Biochemist: A tryptophan on one of the target's strands lies amid hydrophobic side chains, with an arginine and lysines nearby. The target is a putative ABC-type ATPase from Bacteroidota, possibly just one domain of it, and the binder is a 65-residue minibinder.

Target: MSQPNLYVIAGPNGSGKSTFSRSLTLLDKVIDPDVELNLRRLQFPDISSANLLEAMNDNWFPNMVHEAIEKRKDFAFETNFRSASLMEVVKQFEEAGYLTHLFFIGLPSLQLSIKRVMLRVSKGGHDVDNADIEINYKASLENLEKYGASFDRTWLLHSSEYGKQLTLPYMVCKAEKGQLLKEQIHIPKWAEHFVRTLDRTRLEIEQKQSLSKRRGRRL

Starting binder: MTLEELKEELKSLKRQRDFVVNFYIKNKGILSEEETHKVFNILRFLKFLIDMVEDHIEKKEKQLQ

Modelled complex:
Amino acid sequence: MSQPNLYVIAGPNGSGKSTFSRSLTLLDKVIDPDVELNLRRLQFPDISSANLLEAMNDNWFPNMVHEAIEKRKDFAFETNFRSASLMEVVKQFEEAGYLTHLFFIGLPSLQLSIKRVMLRVSKGGHDVDNADIEINYKASLENLEKYGASFDRTWLLHSSEYGKQLTLPYMVCKAEKGQLLKEQIHIPKWAEHFVRTLDRTRLEIEQKQSLSKRRGRRL
Amino acid sequence: MTLEELKEELKSLKRQRDFVVNFYIKNKGILSEEETHKVFNILRFLKFLIDMVEDHIEKKEKQLQ
Repeated sequence: MSQPNLYVIAGPNGSGKSTFSRSLTLLDKVIDPDVELNLRRLQFPDISSANLLEAMNDNWFPNMVHEAIEKRKDFAFETNFRSASLMEVVKQFEEAGYLTHLFFIGLPSLQLSIKRVMLRVSKGGHDVDNADIEINYKASLENLEKYGASFDRTWLLHSSEYGKQLTLPYMVCKAEKGQLLKEQIHIPKWAEHFVRTLDRTRLEIEQKQSLSKRRGRRL
Repeated sequence: MTLEELKEELKSLKRQRDFVVNFYIKNKGILSEEETHKVFNILRFLKFLIDMVEDHIEKKEKQLQ
């Protein structure tokens, strides 16, 4: 049987995760927790959003994970990457033999994240409190730094504006098991430290392999 | 997706890229700066999608018996 895939689509609010997910035709179904919460708010208007979210996190989402692993099915979901507890989910899939993929879509600033949420709300989309947007923006970058190299594949993408127009994301770099494979000439500021970490790891491994080959040949 | 489905997806993405390139060539004299930026933004995104599908094809071919 072929190895199943986990796809985590991560980034701050307004980074374009949903548009990106719909553009990946190789993915059958991508779970969007914000969409799922909104559907439950409409179905159960008398239950608080906090209680609906708790039920999703404690019951619905774990059941979806368990079913996917039991059936060896590809699994994909969107996240703001706000909490390190996401890595517990990633570990479950890793232990089940899944190939893990991170697609991280970054934005150049918190101000753009807020602006893109406001634009989404003006078009009838889901609103997010500005305090939560700020928390998600900062936490997503922090968690990328801490955990982004732990995936089997890491794809960093950058989304921004040109004039007044929101852009499609473009690839900044890709990595395999924390080792940089490819990067753009110009790396956005938010990604610079993480990309250098990936490159340093690759160079250290290559240097170690080169030294090992020289020692082996001498005997 | 199967290896054949991935290969068909790759062909489709390359046709889309070629369509956008041809559109640009035929219309570059009348495109605004903003429209030109959109065209190149679309082409860079298609390049990413092509790279990603090629990576999956490579991985699946390595998993063959």

How do they meet?

Structural biologist: All structures and outcomes here come from computer prediction, not from an assay. The binder's second helix runs across that tryptophan, W155, with the binder's F48 and M52 against the hydrophobic patch and its D51 and D55 beside the positive charges. Substitutions are always in the binder, and the residues they touch are the target's.

Biochemist: The first variant has H to F at position 37, F to Y at position 45 and K to I at position 59. H37 rests on Y162, F45 on F20, S23, L168 and P169, and K59 on L99, near R153.

Structural biologist: The modelled interaction gets stronger, and this becomes the running best. F37 also reaches T167, Y45 adds a hydrogen bond to S23, and I59 packs against L99 and R153. The binder's K38 gains a hydrogen bond to Q165. The new hydroxyl and relief of the repulsion with R153 may both help, but they arrive together.

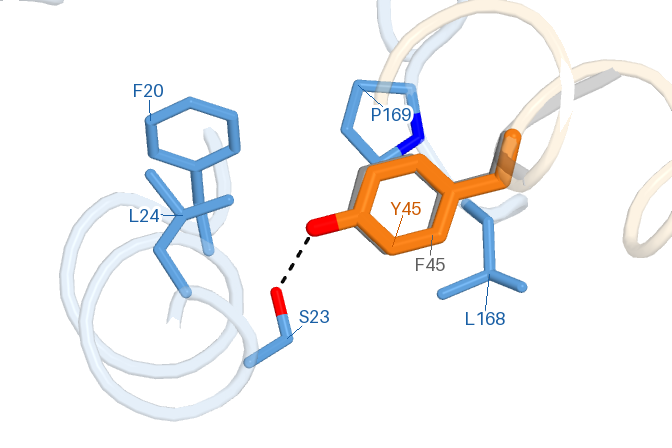
F to Y at position 45 near the target's F20, S23, L168 and P169, with the old side chain gray, the new one orange and target residues blue. These views use one predicted model apiece and draw its polar contacts as dashes; the discussion ignores those that don't recur across predictions.

Biochemist: What about F to T at position 37, K to Y at position 60 and Q to H at position 63? F37 lies against Y162 and T167, while K60 and Q63 hydrogen-bond to S2 and Q3.

Structural biologist: Computed binding goes down, and no reliable pose emerges. Contacts at both ends of the helix are altered at once, so the cause is unclear.

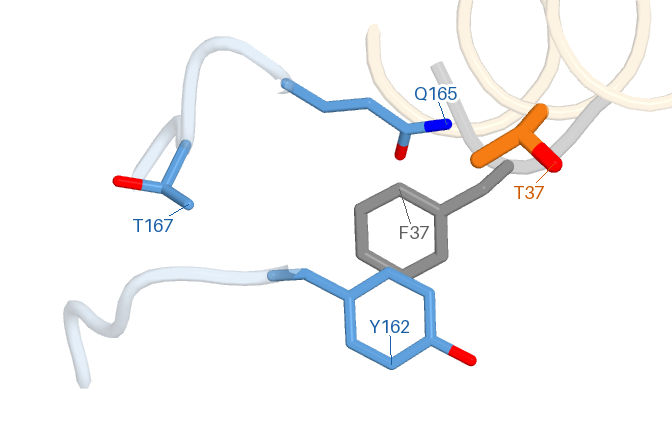
F to T at position 37, with the target's Y162, Q165 and T167.

Biochemist: Take H to T at position 56 alone. The histidine hydrogen-bonds to Y7 and packs against Y7 and L26.

Structural biologist: The modelled interface deteriorates. T56 only grazes L26, and the binder's K60 loses its hydrogen bond to S2. Threonine is probably too short to reach Y7 as the histidine ring does.

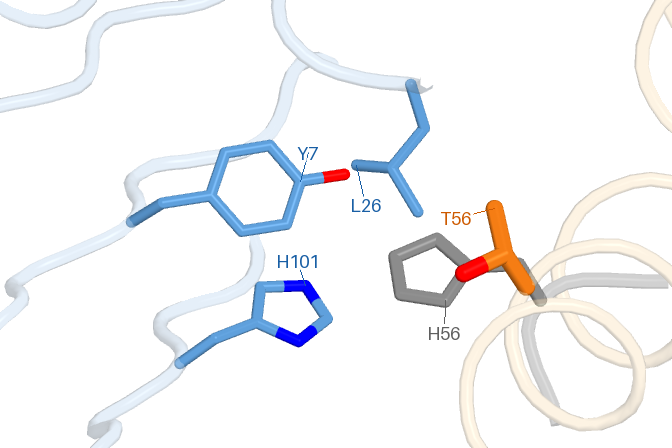
H to T at position 56, with the target's Y7, L26 and H101.

Biochemist: And F to L at position 37, L to F at position 49 and D to Q at position 55? F37 contacts Y162 and T167, L49 brushes L24, and D55 lies on W155, forming a salt bridge with R153.

Structural biologist: Computed binding drops sharply, with no dependable placement of the binder. Neutral glutamine cannot keep the salt bridge, which is one possible cause among the three changes.

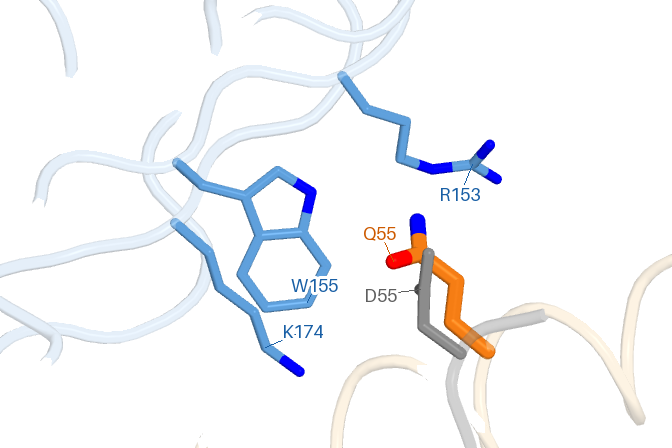
D to Q at position 55, with the target's R153, W155 and K174.

Biochemist: Consider Y to W at position 45 with H to V at position 56. Y45 sits among F20, L168 and P169 and hydrogen-bonds to S23; H56 touches Y7 and L26.

Structural biologist: The modelled interaction gets much weaker, and the pose is uncertain. Valine cannot hydrogen-bond to Y7 and tryptophan may be too bulky, though their effects cannot be separated.

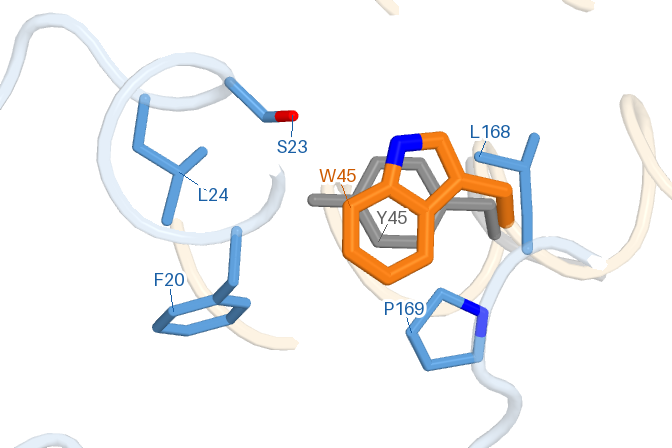
Y to W at position 45, with the target's F20, S23, L168 and P169.

Biochemist: Now R to W at position 44, F to W at position 48 and D to L at position 55. R44 leans on Y170, F48 nestles among F20, F103, W155, L157 and M171, and D55 pairs with R153.

Structural biologist: There is a large fall in computed binding, and the prediction settles on no trustworthy arrangement. A larger ring may crowd the pocket around position 48, and leucine gives up the charge pair, but neither is tested alone.

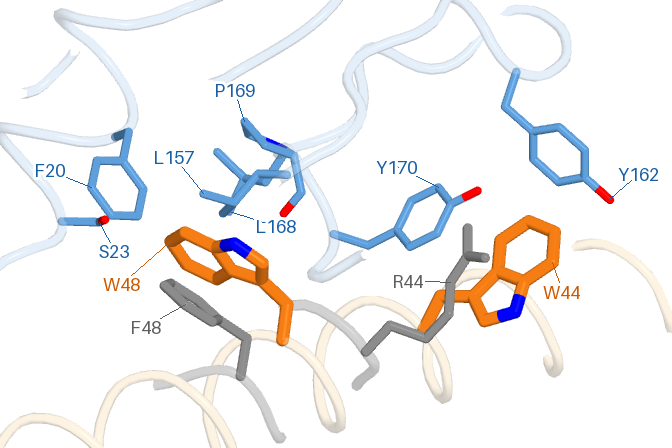
F to W at position 48 and R to W at position 44, with the target's F20, L157 and Y170.

Biochemist: What does L to S at position 6 do? That leucine, in the first helix, just brushes L26.

Structural biologist: Computed binding is essentially unchanged, so the running best stays. Serine brushes L26 too. The binder's M1 and E9 gain hydrogen bonds involving backbone atoms, while its D51 loses the salt bridge to K182. The leucine seems to contribute little.

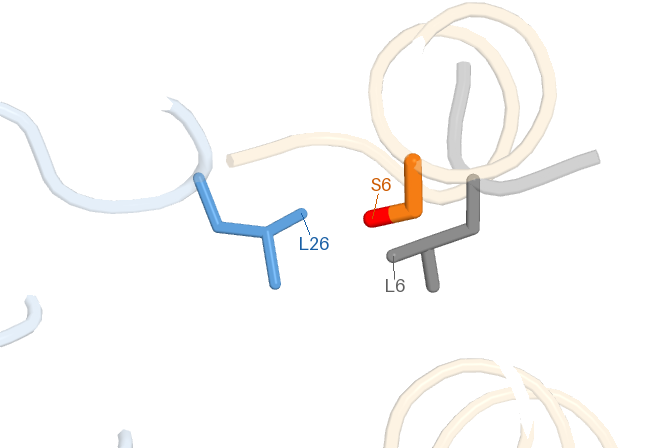
L to S at position 6, beside the target's L26.

Biochemist: How about F to I at position 37, M to F at position 52 and Q to I at position 63? F37 touches Y162 and T167, M52 packs against L24, L26, F103 and W155, and Q63 hydrogen-bonds to Q3.

Structural biologist: The modelled interface deteriorates. F52 additionally reaches Y7, and the binder's D55 gains a salt bridge to K174, but I37 loses T167 and I63 merely rests on Q3. The lost hydrogen bond or a rigid ring replacing flexible methionine could be responsible.

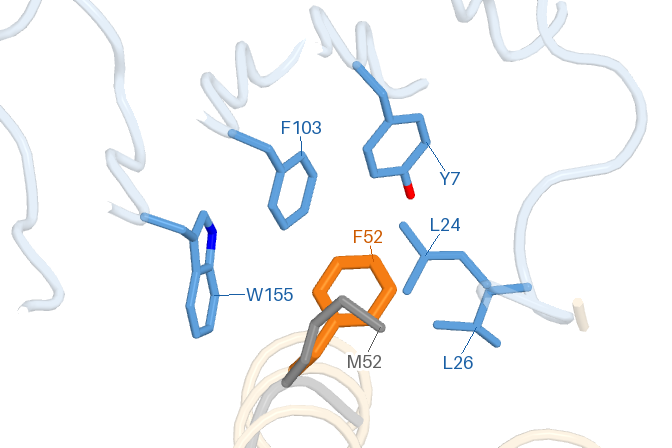
M to F at position 52, with the target's Y7, L24, L26, F103 and W155.

Biochemist: Take N to V at position 41, Y to V at position 45 and H to Y at position 56. The original residues hydrogen-bond to the L168 backbone, S23 and Y7, respectively.

Structural biologist: This gives a far weaker modelled interaction and no credible pose. The valines cannot make those side-chain hydrogen bonds and suit helices poorly, while tyrosine may not fit the histidine's place. Any of these could matter.

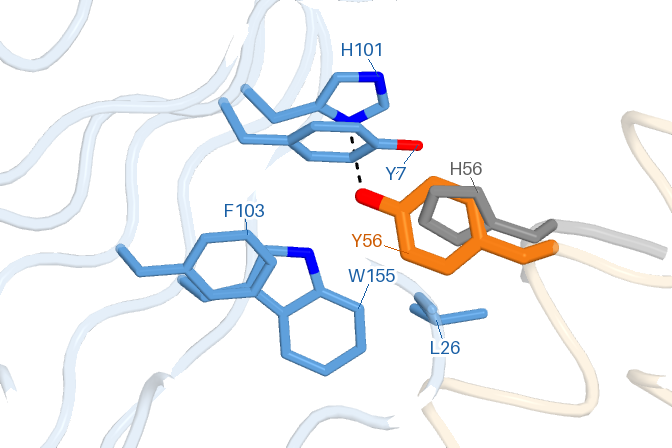
H to Y at position 56, with the target's Y7, L26 and H101.

Biochemist: And E to Q at position 34, where the glutamate lies against Y162?

Structural biologist: The modelled interaction holds steady, and the substitution is not kept. Glutamine packs on Y162 as well, suggesting that this contact needs no charge.

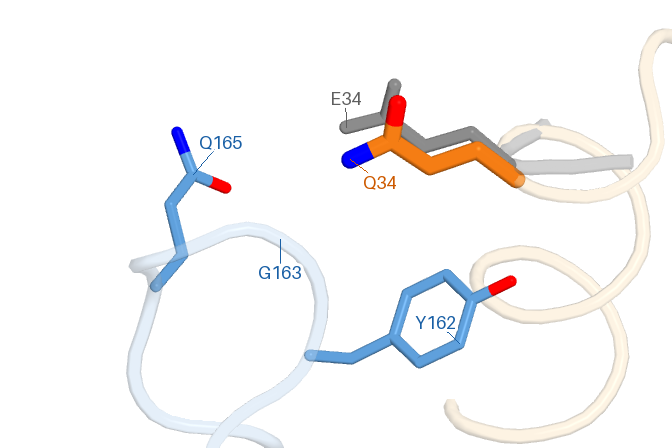
E to Q at position 34, with the target's Y162, G163 and Q165.

Biochemist: What happens with M to Y at position 52 and I to D at position 59? M52 contacts L24, L26, F103 and W155, and I59 contacts L99 and R153.

Structural biologist: Computed binding goes down. D59 forms a salt bridge with R153 but leaves L99. Y52 adds Y7, and the binder's D55 pairs with K174, while its F48 loses M171. The new charge pairs may not repay disturbed hydrophobic packing, although either substitution could be the cause.

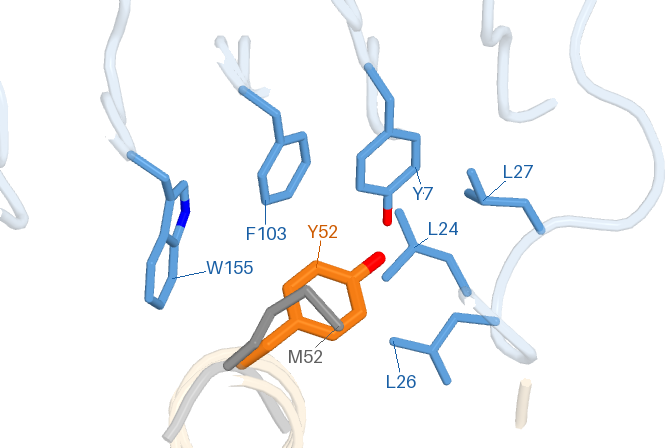
M to Y at position 52, with the target's Y7, L24, L26, F103 and W155.

Biochemist: Consider I to T at position 42. The isoleucine makes only glancing contact with L168.

Structural biologist: The modelled interface improves, making this the running best. Threonine touches L168 just as lightly, and the binder's D55 now packs against R153. A smaller, more polar residue may suit this edge, but the contacts do not really explain the gain.

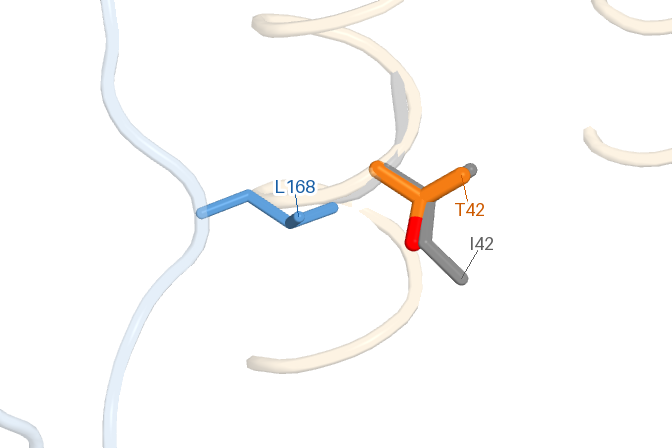
I to T at position 42, beside the target's L168.

Biochemist: Now L to D at position 6, E to D at position 9 and K to R at position 60. L6 grazes L26, E9 hydrogen-bonds to T25, and K60 to S2.

Structural biologist: The modelled interaction gets weaker. D6 and D9 keep those contacts, and R60 trades S2 for a salt bridge with D74. Elsewhere the binder's L49 gains S23, but its D51, D55 and H56 lose packing against K174, R153 and H101. The helix may shift, trading central contacts for peripheral ones.

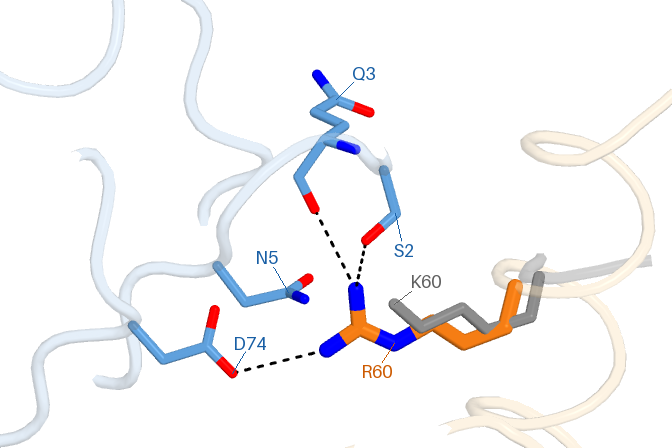
K to R at position 60, with the target's S2, Q3 and D74.

Biochemist: What of M to F at position 1, K to Q at position 38 and R to V at position 44? M1 packs on L26, K38 now only skims Q165, and R44 rests on Y170.

Structural biologist: Down goes computed binding. F1 adds Y7 and a backbone hydrogen bond to D74, and Q38 still skims Q165, but V44 hardly reaches Y170. The binder's D51 loses W155 and its salt bridge to K174. Those losses plausibly outweigh the gains near the binder's N-terminus.

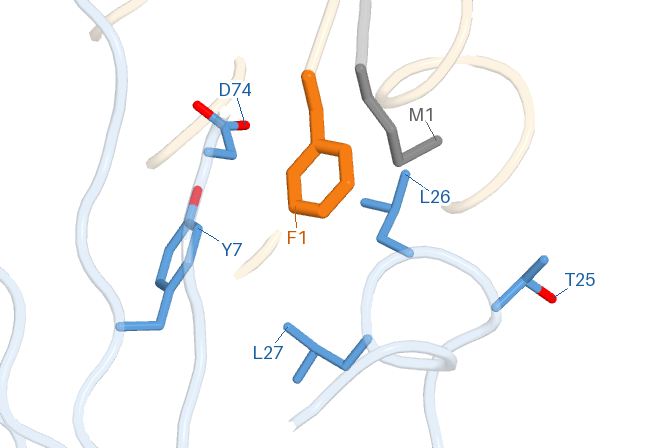
M to F at position 1, with the target's Y7, L26 and D74.

Biochemist: Take Y to F at position 45, L to F at position 49 and V to I at position 53. Y45 packs around F20 and hydrogen-bonds to S23, L49 brushes L24, and V53 has no lasting contact.

Structural biologist: The modelled interface deteriorates. F49 packs against S23 and L24, and I53 reaches L26, but F45 loses F20 and the hydrogen bond, and the binder's D51 parts from K174. This fits a useful role for the tyrosine hydroxyl, though the added bulk could also displace the helix.

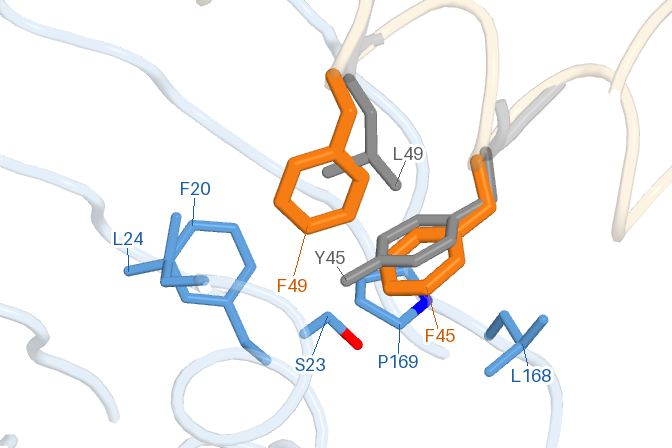
Y to F at position 45 and L to F at position 49, with the target's F20, S23 and L24.

Biochemist: And V to A at position 39 with K to A at position 47? Neither residue makes steady contact with the target.

Structural biologist: Computed binding goes up, and this becomes the running best. The alanines make no steady contact either, so the interface offers no explanation. Alanine favors helices and might stabilize the binding helix, but neither substitution can be credited alone.

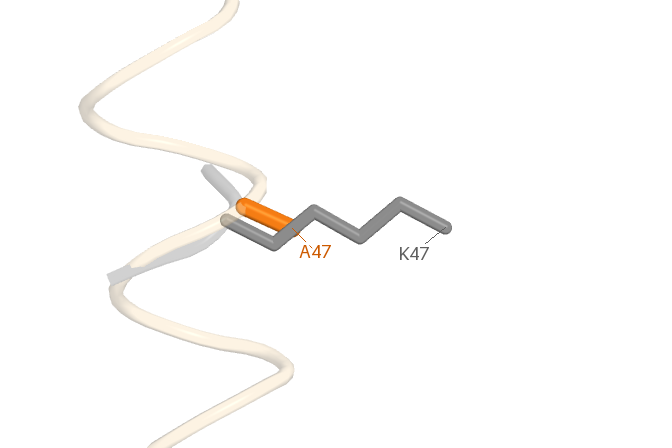
K to A at position 47, with no target residue close enough to be drawn.

Biochemist: What about F to H at position 37, restoring the starting residue? F37 lies on Y162 and T167.

Structural biologist: The modelled interaction is about the same, so F37 stays. Histidine keeps Y162 and lets go of T167. Either ring seems adequate, which suggests that the first variant's gain came mainly from position 45, position 59 or both.

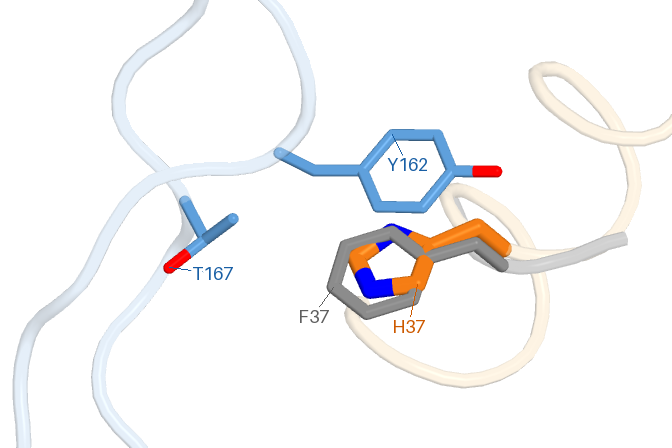
F to H at position 37, with the target's Y162 and T167.

Biochemist: Consider F to A at position 37, N to D at position 41 and R to Q at position 44. F37 touches Y162 and T167, N41 hydrogen-bonds to the L168 backbone, and R44 packs on Y170.

Structural biologist: The modelled interaction gets weaker. D41 keeps the hydrogen bond, and Q44 stays on Y170 while adding one to the P169 backbone, but A37 has no steady contact. Losing the ring is a plausible cause, as is the shift toward negative charge.

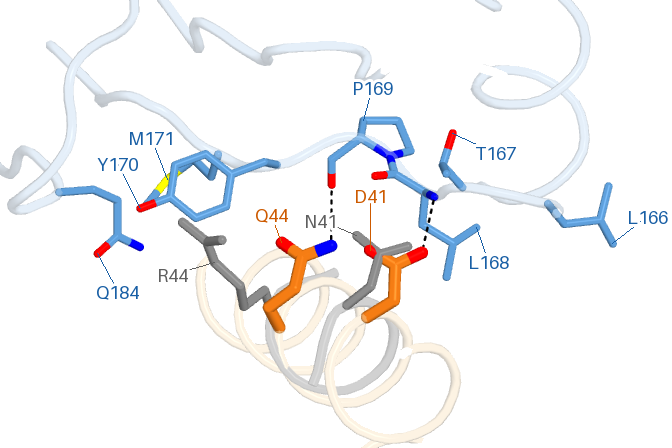
N to D at position 41 and R to Q at position 44, with the target's L168, P169 and Y170.

Biochemist: Which design comes out best overall?

Structural biologist: The one carrying F37, A39, T42, Y45, A47 and I59. Its computed binding is far stronger than the starting binder's, and its interface is predicted with confidence.

Final binder: MTLEELKEELKSLKRQRDFVVNFYIKNKGILSEEETFKAFNTLRYLAFLIDMVEDHIEIKEKQLQ

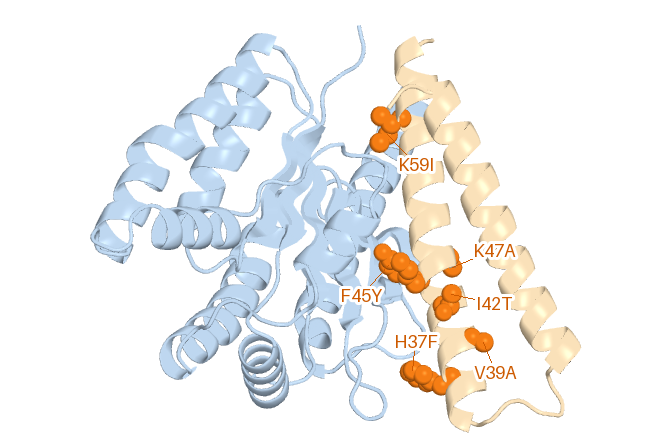
The final complex, with the target pale blue, the binder pale orange and side chains that differ from the start as orange spheres.

Biochemist: So what does this target want from a binder?

Structural biologist: The predictions favor a helix with F48 and flexible M52 on the hydrophobic patch around the target's F103 and W155, flanked by acidic D51 and D55 facing the target's K174, K182 and R153. They favor histidine at position 56 for Y7, tyrosine at 45 for F20 and S23, asparagine at 41 for the L168 backbone, and isoleucine at 59 for L99. A ring at 37 and a long side chain at 44 suit Y162 and Y170, while small residues do well at 39, 42 and 47.

They disfavor shortening H56 to threonine. Larger rings at 45, 48, 49 or 52 and an uncharged residue at 55 also look unpromising, though these appear only alongside other substitutions. Extra contacts at the edges do not raise computed binding when central ones are lost.